A binder at this site on the DUF4333 domain-containing protein of Streptomyces sp. TRM68367 had to cover nonpolar side chains set among acidic and basic ones, on a largely helical surface. Burying the former is favorable, whereas charges taken out of water need polar partners. The starting binder was a 125-residue nanobody. All structures and outcomes here were computed from models of the interface, and none was measured.

Target sequence: MAAVAGVITYVLAGKDLQHTTLDRLGLKVKVDGHPAVDRTILEARIEGWYNPLPWIGRKIHDVSCPAHLKAVVGTEEMCTARTDDGRVSIPVRVVRIEGDPTKVKVFWKFER

Starting nanobody, numbered sequentially along the chain: EVQLQASGGGFVQPGGSLRLSCAASGYIDSFAYVGWFRQAPGKEREFVSAISGGPGVTTYYADSVKGRFTISRDNSKNTVYLQMNSLRAEDTATYYCAPAFRKFGKLVPVSYYYWGQGTQVTVSS

The predicted pose of the binder on its target:
């Protein structure tokens, strides 16, 4: 029982690492000529995975990311969200990029 | 990226019923919500209904459809349904499903660049 709960916690805590595939319509989103992850994708994914269990993260809403996340390793931005206790800052960065120019897979991470 | 494909539209008389389906393909990560949105010619897209992911089931409806539409999901089929009853002419629109999240007290969809094709619902005598 305890080993299973520990594995579930480990797996779900690891969802702070996200991946987004940019192809077709997603490649139309650009920042400085580079493909970018649309900010609403960032906002929706962060809301969905910030608090997967009661002891991982905390409940948030109104996630707001100031810009599309340029698909260049090391790109960072600071998103914000609201909790019952006020606002929180949520750093977001691009960790790794895979694929080719027609299908770009962006691995990005947010911090809890 | 998540592909949400809407289907099940059609032509129906006022008072009729239709059931729309929103199938996710090739991707099992969930967003906080899956929502139904519609757009009539010459009008802006508007929220219709949304359902939460996860173990609980939380649903939301636009005032114009409350009591007539029912949203549900079947996790085994990775599909969200919209049962539309008592259809009216003003329900005529292209219906889309899209991932959604809460912002400023409202359910907001992800950018429409990531929406799948919609399904046409036409209510006319």
């Amino acid at each position: 029982m305890a080993a299973v709960a520990g594995v579930i916690t480990y797996v779900l805590a690891g969802k702070d690492l996200q991946h987004t595939t940019l192809d077709r319509l997603g490649l139309k989103v650009k920042v400085d000529g580079h493909p970018a992850v649309d900010r609403t994708i960032l906002e929706a994914r962060i809301e969905g995975w910030y608090n997967p269990l009661p002891w991982i993260g905390r409940k948030i809403h109104d996630v707001s990311c100031p810009a599309h996340l340029k698909a260049v390793v090391g790109t960072e931005e600071m998103c914000t969200a609201r909790t019952d206790d006020g606002r929180v800052s949520i750093p977001v960065r691009v960790v790794r990029i895979e694929g080719d120019p027609t299908k770009v897979k962006v691995f990005w991470k947010f911090e809890r | 990226e998540v592909q949400l494909q809407a289907s099940g539209g059609g032509f129906v008389q006022p008072g009729g019923s239709l059931r729309l389906s929103c199938a996710a393909s090739g991707y099992i990560d969930s967003f906080a919500y899956v929502g139904w949105f519609r757009q009539a010619p010459g009008k802006e897209r508007e929220f219709v209904s949304a359902i939460s992911g996860g173990p609980g089931v939380t649903t939301y409806y636009a005032d114009s459809v409350k009591g007539r539409f029912t949203i549900s999901r079947d996790n085994s089929k990775n599909t969200v349904y919209l049962q539309m009853n008592s259809l009216r002419a003003e329900d005529t629109a292209t219906y889309y499903c899209a991932p959604a999240f809460r912002k400023f007290g409202k359910l907001v969809p992800v950018s429409y660049y990531y929406w799948g094709q919609g399904t046409q619902v036409t209510v006319s005598s």

In the starting model, Phe31 of the binder's CDR1 loop lay against target Ala44 and Arg45, and framework Glu1 formed a salt bridge with that arginine. From CDR3, Phe101 covered target Thr40, Glu43 and Ala44, while Lys103 paired with target Glu43. Each variant was made from, and compared with, the current lead, initially this design.

After the replacements Phe31 to Arg and Lys103 to Arg, the binder was predicted to hold the target far more loosely than the current lead did. It could not be placed reliably, so its new contacts were unknown. Trading an aromatic ring for a positive charge near target Arg45 was a plausible cause, but the replacements were not separated.

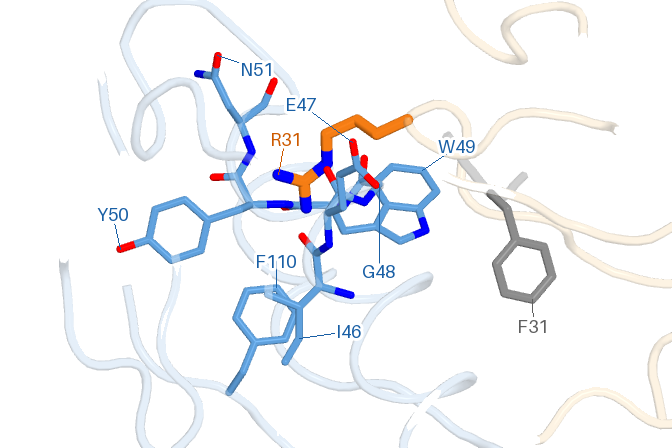
Phe31 to Arg, overlaid on the earlier pose near target Glu47, Trp49 and Tyr50, with the old side chain gray, the new one orange and target residues blue. Dashes in these pictures mark polar contacts in a single prediction; the text follows the consensus of the predictions, so the two can differ.

With Phe31 to Pro and Tyr113 to Phe, the binder was expected to bind less strongly. No dependable pose emerged. Proline removed the aromatic ring at 31 and restricted the backbone, while position 113, previously against target Lys28 and Val29, lost its hydroxyl. Either could have mattered.

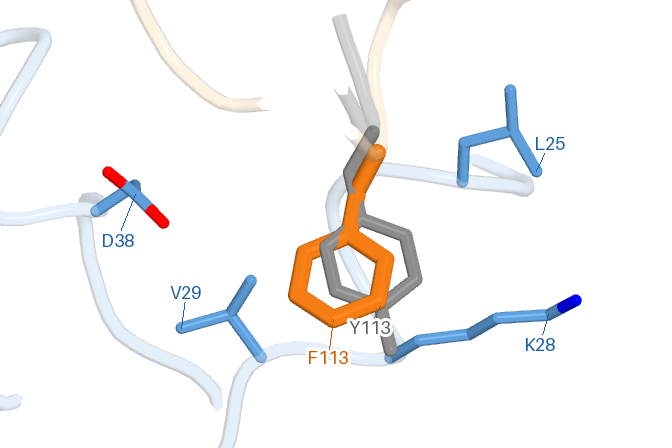
Tyr113 to Phe beside target Leu25, Lys28, Val29 and Asp38.

The Asp29 to Phe variant showed enhanced predicted binding and became the current lead. Both residues only grazed target Trp49, so direct contact did not explain the gain. Binder Tyr27 now rested against that tryptophan, suggesting an indirect effect on how CDR1 sat.

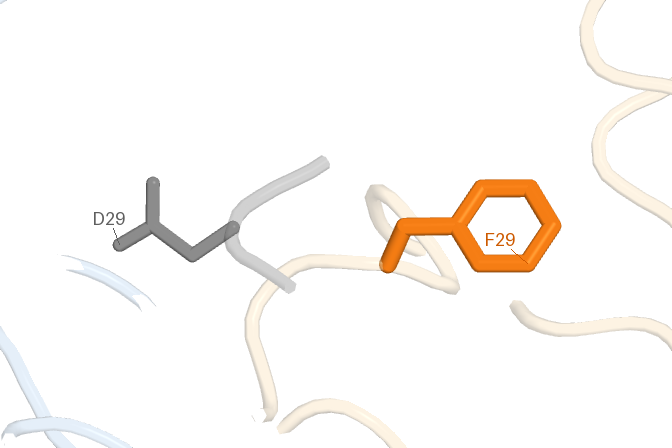
Asp29 to Phe, with the old binder overlaid on the new pose and no target residue close enough to draw.

After Phe31 to His, the modelled hold on the target was far looser. Phenylalanine had contacted target Ile41, Ala44 and Arg45, whereas the histidine variant had no reliable placement. This single replacement suggested that the patch needed a larger, more hydrophobic ring than imidazole.

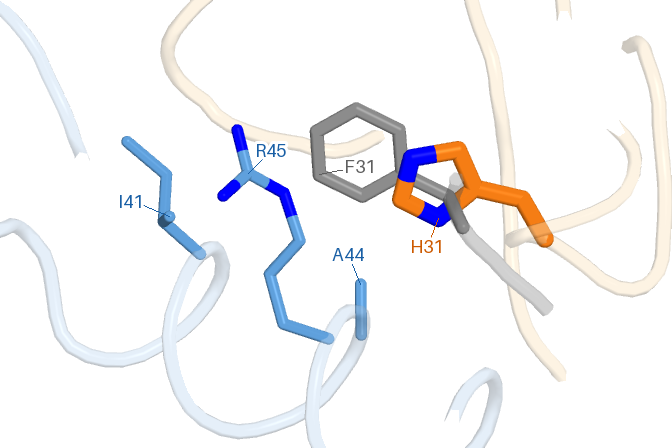
Phe31 to His beside target Ile41, Ala44 and Arg45.

Given Ser111 to Pro and Tyr113 to Leu in CDR3, the binder was predicted to bind far less strongly. Its position became uncertain. The Ser111 backbone had hydrogen-bonded to target Thr40, and Tyr113 had covered target Leu25, Lys28 and Val29. Proline, which lacks an amide hydrogen, may have disturbed that bond, although leucine could also have contributed.

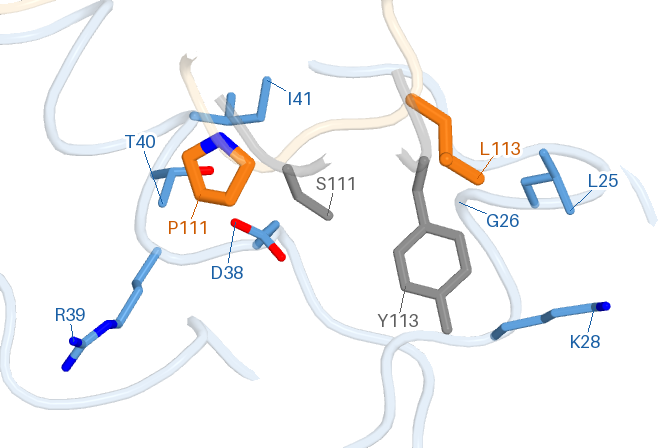
Ser111 to Pro and Tyr113 to Leu, overlaid on the earlier pose near target Leu25, Lys28, Asp38 and Thr40.

In the variant combining Ala32 to Gly, Phe101 to Asp and Tyr113 to Phe, computed binding was greatly diminished. Binder Ala32 had shared a backbone hydrogen bond with target Ala44 and touched target Glu47, but the variant gave no trustworthy contacts to compare. A more flexible CDR1 and a new carboxylate near target Glu43 were both possible liabilities.

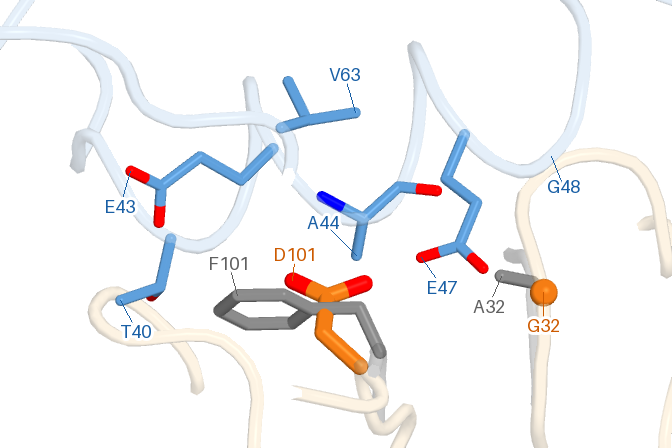
Phe101 to Asp and Ala32 to Gly, overlaid on the earlier pose near target Thr40, Glu43, Ala44 and Glu47.

After Phe101 to Ile and Ser111 to Ala, the binder was predicted to hold on more loosely. Ile101 kept only the contact with target Ala44, and Ala111 brushed target Thr40 and Ile41 without the earlier hydrogen bond. Although binder Pro55 gained contact with target Pro52, binder Arg102 lost its backbone bonds to target Glu47 and Asp62, and binder Val110 left target Ile41. This suggested a wider displacement of CDR3.

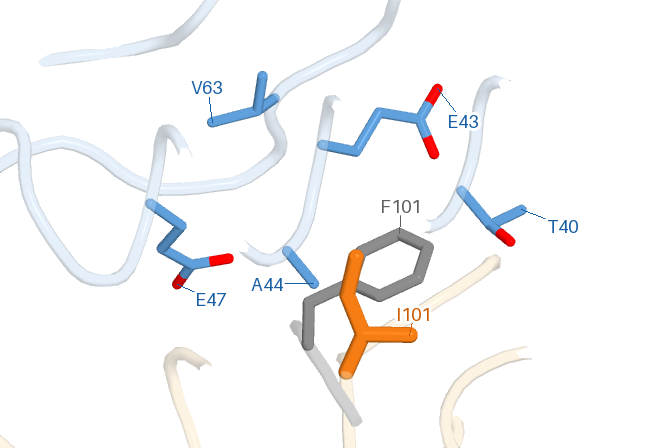
Phe101 to Ile beside target Thr40, Glu43 and Ala44.

With Ser30 to Asp, Phe31 to Leu and Tyr113 to Leu, the binder was expected to bind less strongly. Asp30 kept a backbone bond to target Trp49 and added a salt bridge to target Lys15, but both leucines only skimmed surfaces that the rings had covered. Binder Glu1 and Phe29 gained contacts, while Tyr27, Ala32 and Arg102 lost some. The losses apparently outweighed the gains.

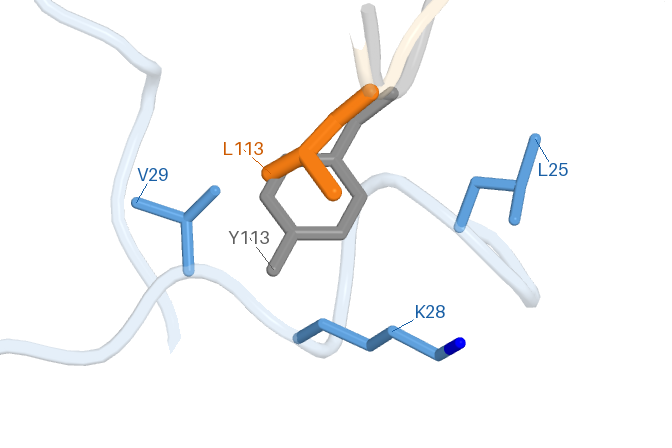
Tyr113 to Leu beside target Leu25, Lys28 and Val29.

The variant pairing Ser30 to Asp with Phe31 to Tyr had enhanced predicted binding and became the current lead. Asp30 retained the backbone bond to target Trp49, added another hydrogen bond to it, and lay against both it and target Arg45, although binder Tyr27 lost its packing on the tryptophan. Tyr31 preserved the ring contacts and hydrogen-bonded to target Arg45. Together, the replacements probably helped by adding polar bonds while keeping the helix covered.

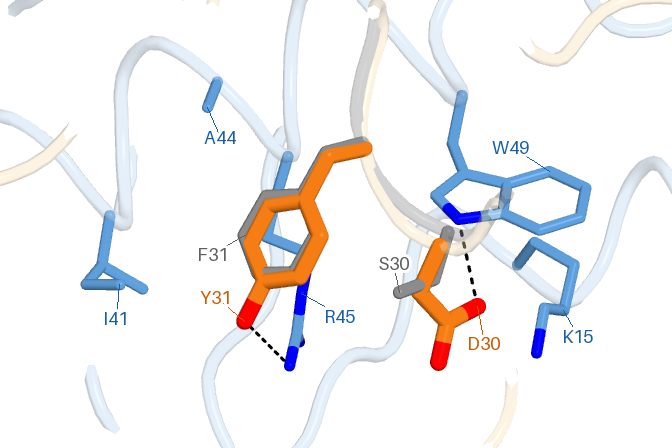
Ser30 to Asp and Phe31 to Tyr beside target Lys15, Ile41, Ala44, Arg45 and Trp49.

After Pro55 to Gly in CDR2, the predicted hold was far looser, and the complex could not be modelled with confidence. Proline had made no lasting target contact in the current lead, so contacts did not explain the loss. Its rigidity may have maintained a loop shape that glycine could not.

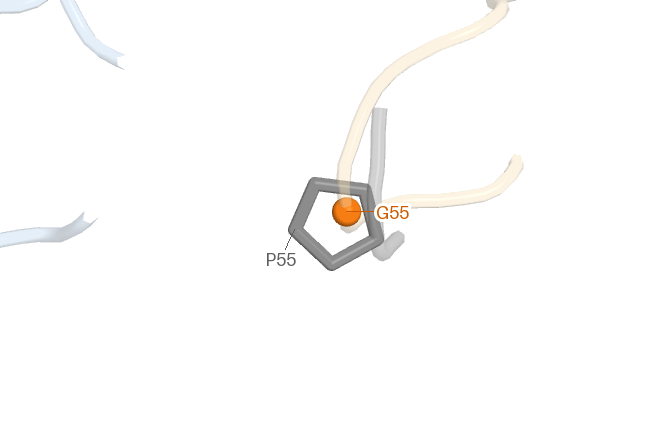
Pro55 to Gly, overlaid on the earlier pose, with no target residue close enough to draw.

With Tyr33 to His in CDR1 and Lys103 to Tyr in CDR3, the binder was expected to bind far less strongly. No reliable pose was found. Tyr33 had only grazed target Glu47, while Lys103 had made a salt bridge to target Glu43 that neutral tyrosine could not reproduce. Their separate effects remained unknown.

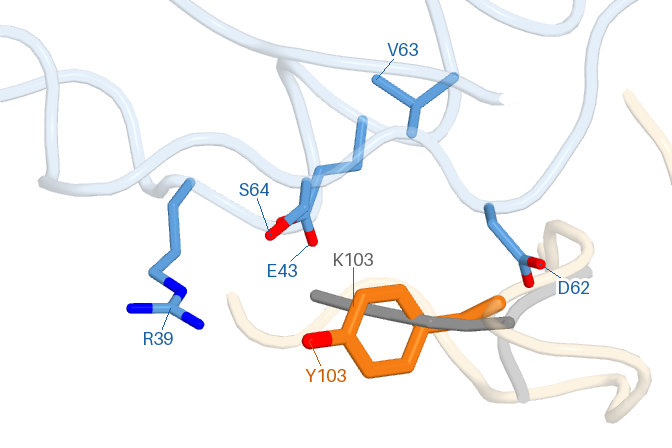
Lys103 to Tyr, overlaid on the earlier pose near target Arg39, Glu43 and Asp62.

The Ala32 to Phe variant had greatly diminished computed binding. Alanine had sat against target Glu47 with its backbone bonded to target Ala44. Phenylalanine made no persistent contact, and binder Asp30 lost a hydrogen bond to target Trp49. The close approach of the two backbones probably left no room for a ring.

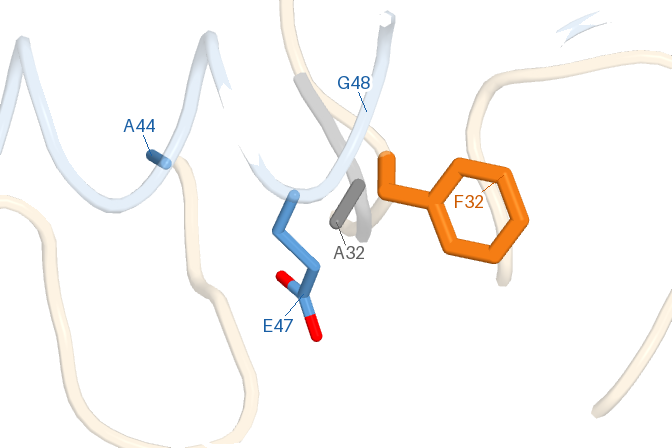
Ala32 to Phe beside target Ala44, Glu47 and Gly48.

After Tyr33 to Asn, the binder was predicted to hold on far more loosely, with no dependable placement. The tyrosine's marginal contact with target Glu47 did not account for this. Its ring may instead have supported the binder's own loops.

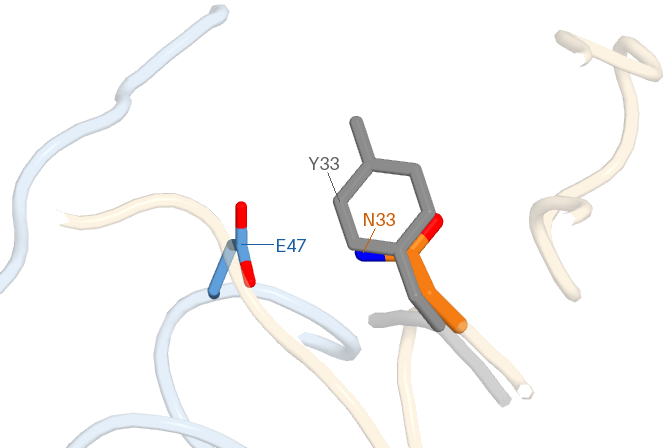
Tyr33 to Asn beside target Glu47.

Given Tyr31 to Phe, Phe101 to Leu and Tyr113 to Lys, the binder was expected to bind less strongly. Phe31 kept its packing but lacked the hydrogen bond to target Arg45, Leu101 no longer reached target Thr40, and Lys113 only brushed target Leu25 and Val29. Binder Glu1 lost its salt bridge and approached the like charge of target Asp23. A new bond from binder Lys103 to the backbone of target Val63 apparently did not compensate.

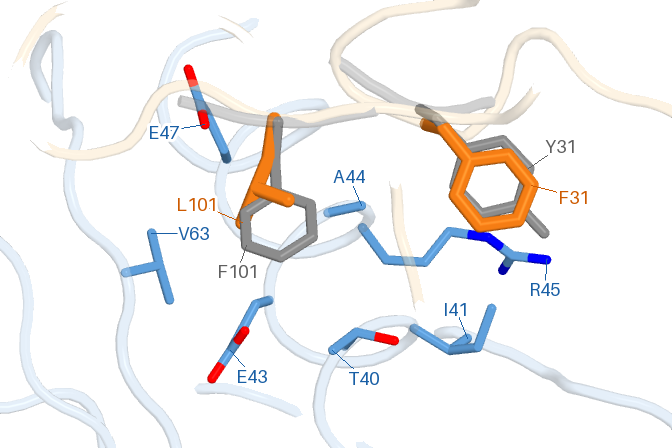
Tyr31 to Phe and Phe101 to Leu beside target Thr40, Ile41, Glu43, Ala44 and Arg45.

In the variant with Phe29 to Ala, Ala32 to Ser and Phe104 to Ile, predicted binding was greatly diminished. Position 29 still grazed target Trp49, and position 104 in CDR3 kept its backbone bond to target Asp62. Ser32 hydrogen-bonded to target Glu47 but lost alanine's packing and backbone bond. Binder Glu1 also lost its salt bridge, and binder Tyr31 its contact with target Ile41. CDR1 may have shifted, though no single replacement could be blamed.

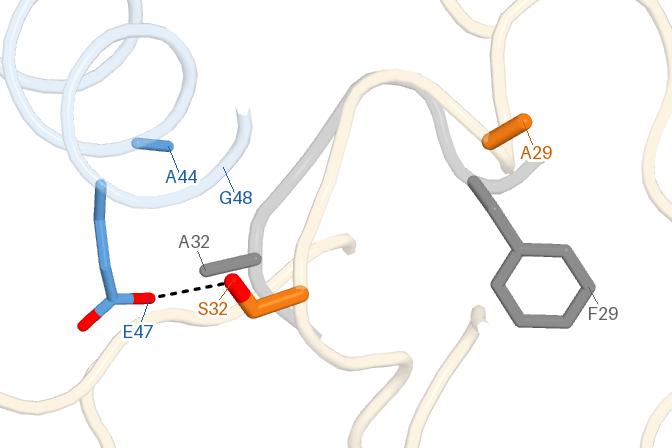
Ala32 to Ser and Phe29 to Ala, shown with target Ala44, Glu47 and Gly48.

After Phe101 to Ala, Phe104 to Asp and Tyr113 to Ile, the binder was predicted to hold on more tightly and became the current lead. Ala101 touched only target Ala44, and Ile113 met target Ile41 instead of Leu25, Lys28 and Val29. Asp104 kept the backbone bond to target Asp62 despite their like charges, and binder Lys103 gained a bond to the backbone of target Val63. Smaller side chains may jointly have let CDR3 settle better, but the contacts did not clearly explain the gain.

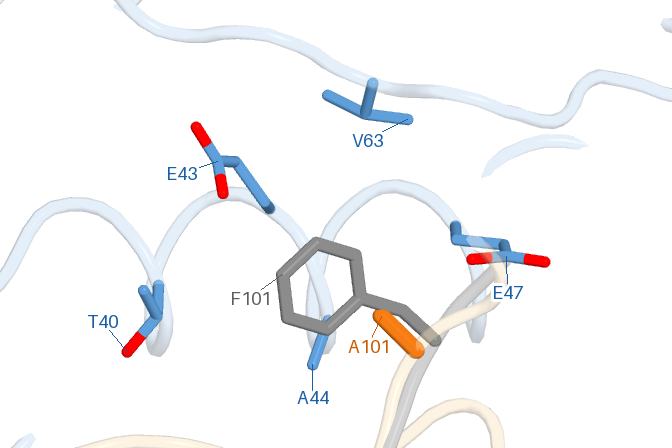
Phe101 to Ala beside target Thr40, Glu43, Ala44 and Val63.

With Gly56 to Glu and Thr58 to Ile in CDR2, the binder was expected to bind about as strongly, and the current lead was retained. Neither position had steadily contacted the target. Glu56 formed a salt bridge with target Lys59, Ile58 remained unengaged, and binder Tyr31 lost contact with target Ile41. That loss, or the cost of desolvating the charges, may have offset the new pair.

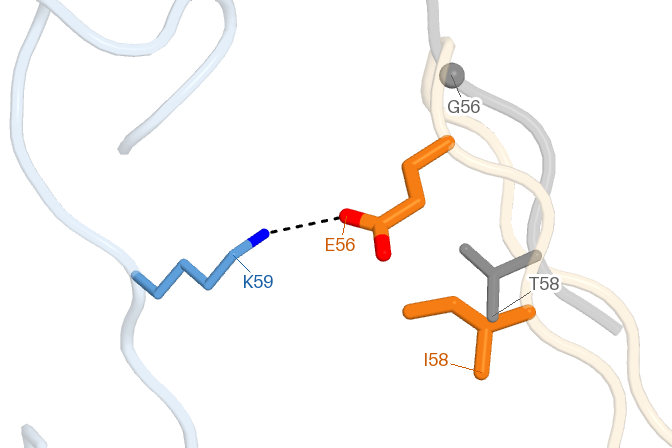
Gly56 to Glu and Thr58 to Ile, shown with target Lys59.

The best design overall carried Asp29 to Phe, Ser30 to Asp, Phe31 to Tyr, Phe101 to Ala, Phe104 to Asp and Tyr113 to Ile. Its interface was modelled with confidence, and its predicted binding was far better than that of the starting nanobody.

Final sequence: EVQLQASGGGFVQPGGSLRLSCAASGYIFDYAYVGWFRQAPGKEREFVSAISGGPGVTTYYADSVKGRFTISRDNSKNTVYLQMNSLRAEDTATYYCAPAARKDGKLVPVSYIYWGQGTQVTVSS

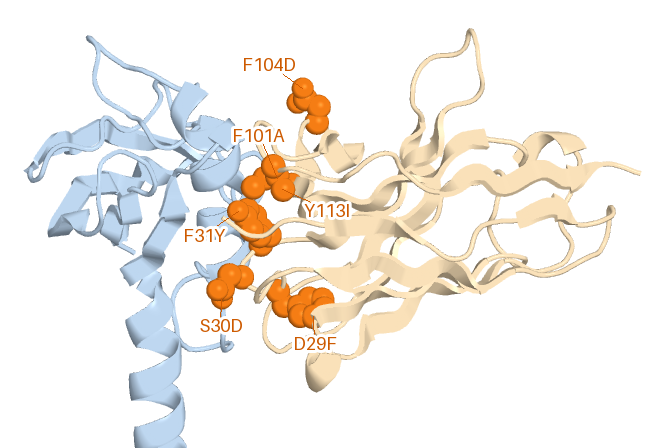
The final complex, with the target pale blue, the binder pale orange and side chains differing from the start as orange spheres.

The predictions favored a binder that gripped the target helix from Thr40 to Trp49 with both CDR1 and CDR3. In CDR1, this meant a large aromatic ring at 31, best as tyrosine together with Asp30, which in the final model engaged target Lys15, Arg45 and Trp49. It also meant a compact alanine at 32 and phenylalanine rather than aspartate at 29. In CDR3, the favored design kept Lys103 opposite target Glu43, Val110 against target Thr40 and Ile41, and backbone bonds from positions 102, 104 and 111. Binder Ala101, Asp104 and Ile113 were supported only as a set. The predictions argued against histidine at 31, bulk at 32, and exchanging binder Tyr33 for asparagine or Pro55 for glycine, even though those two residues made little direct contact with the target.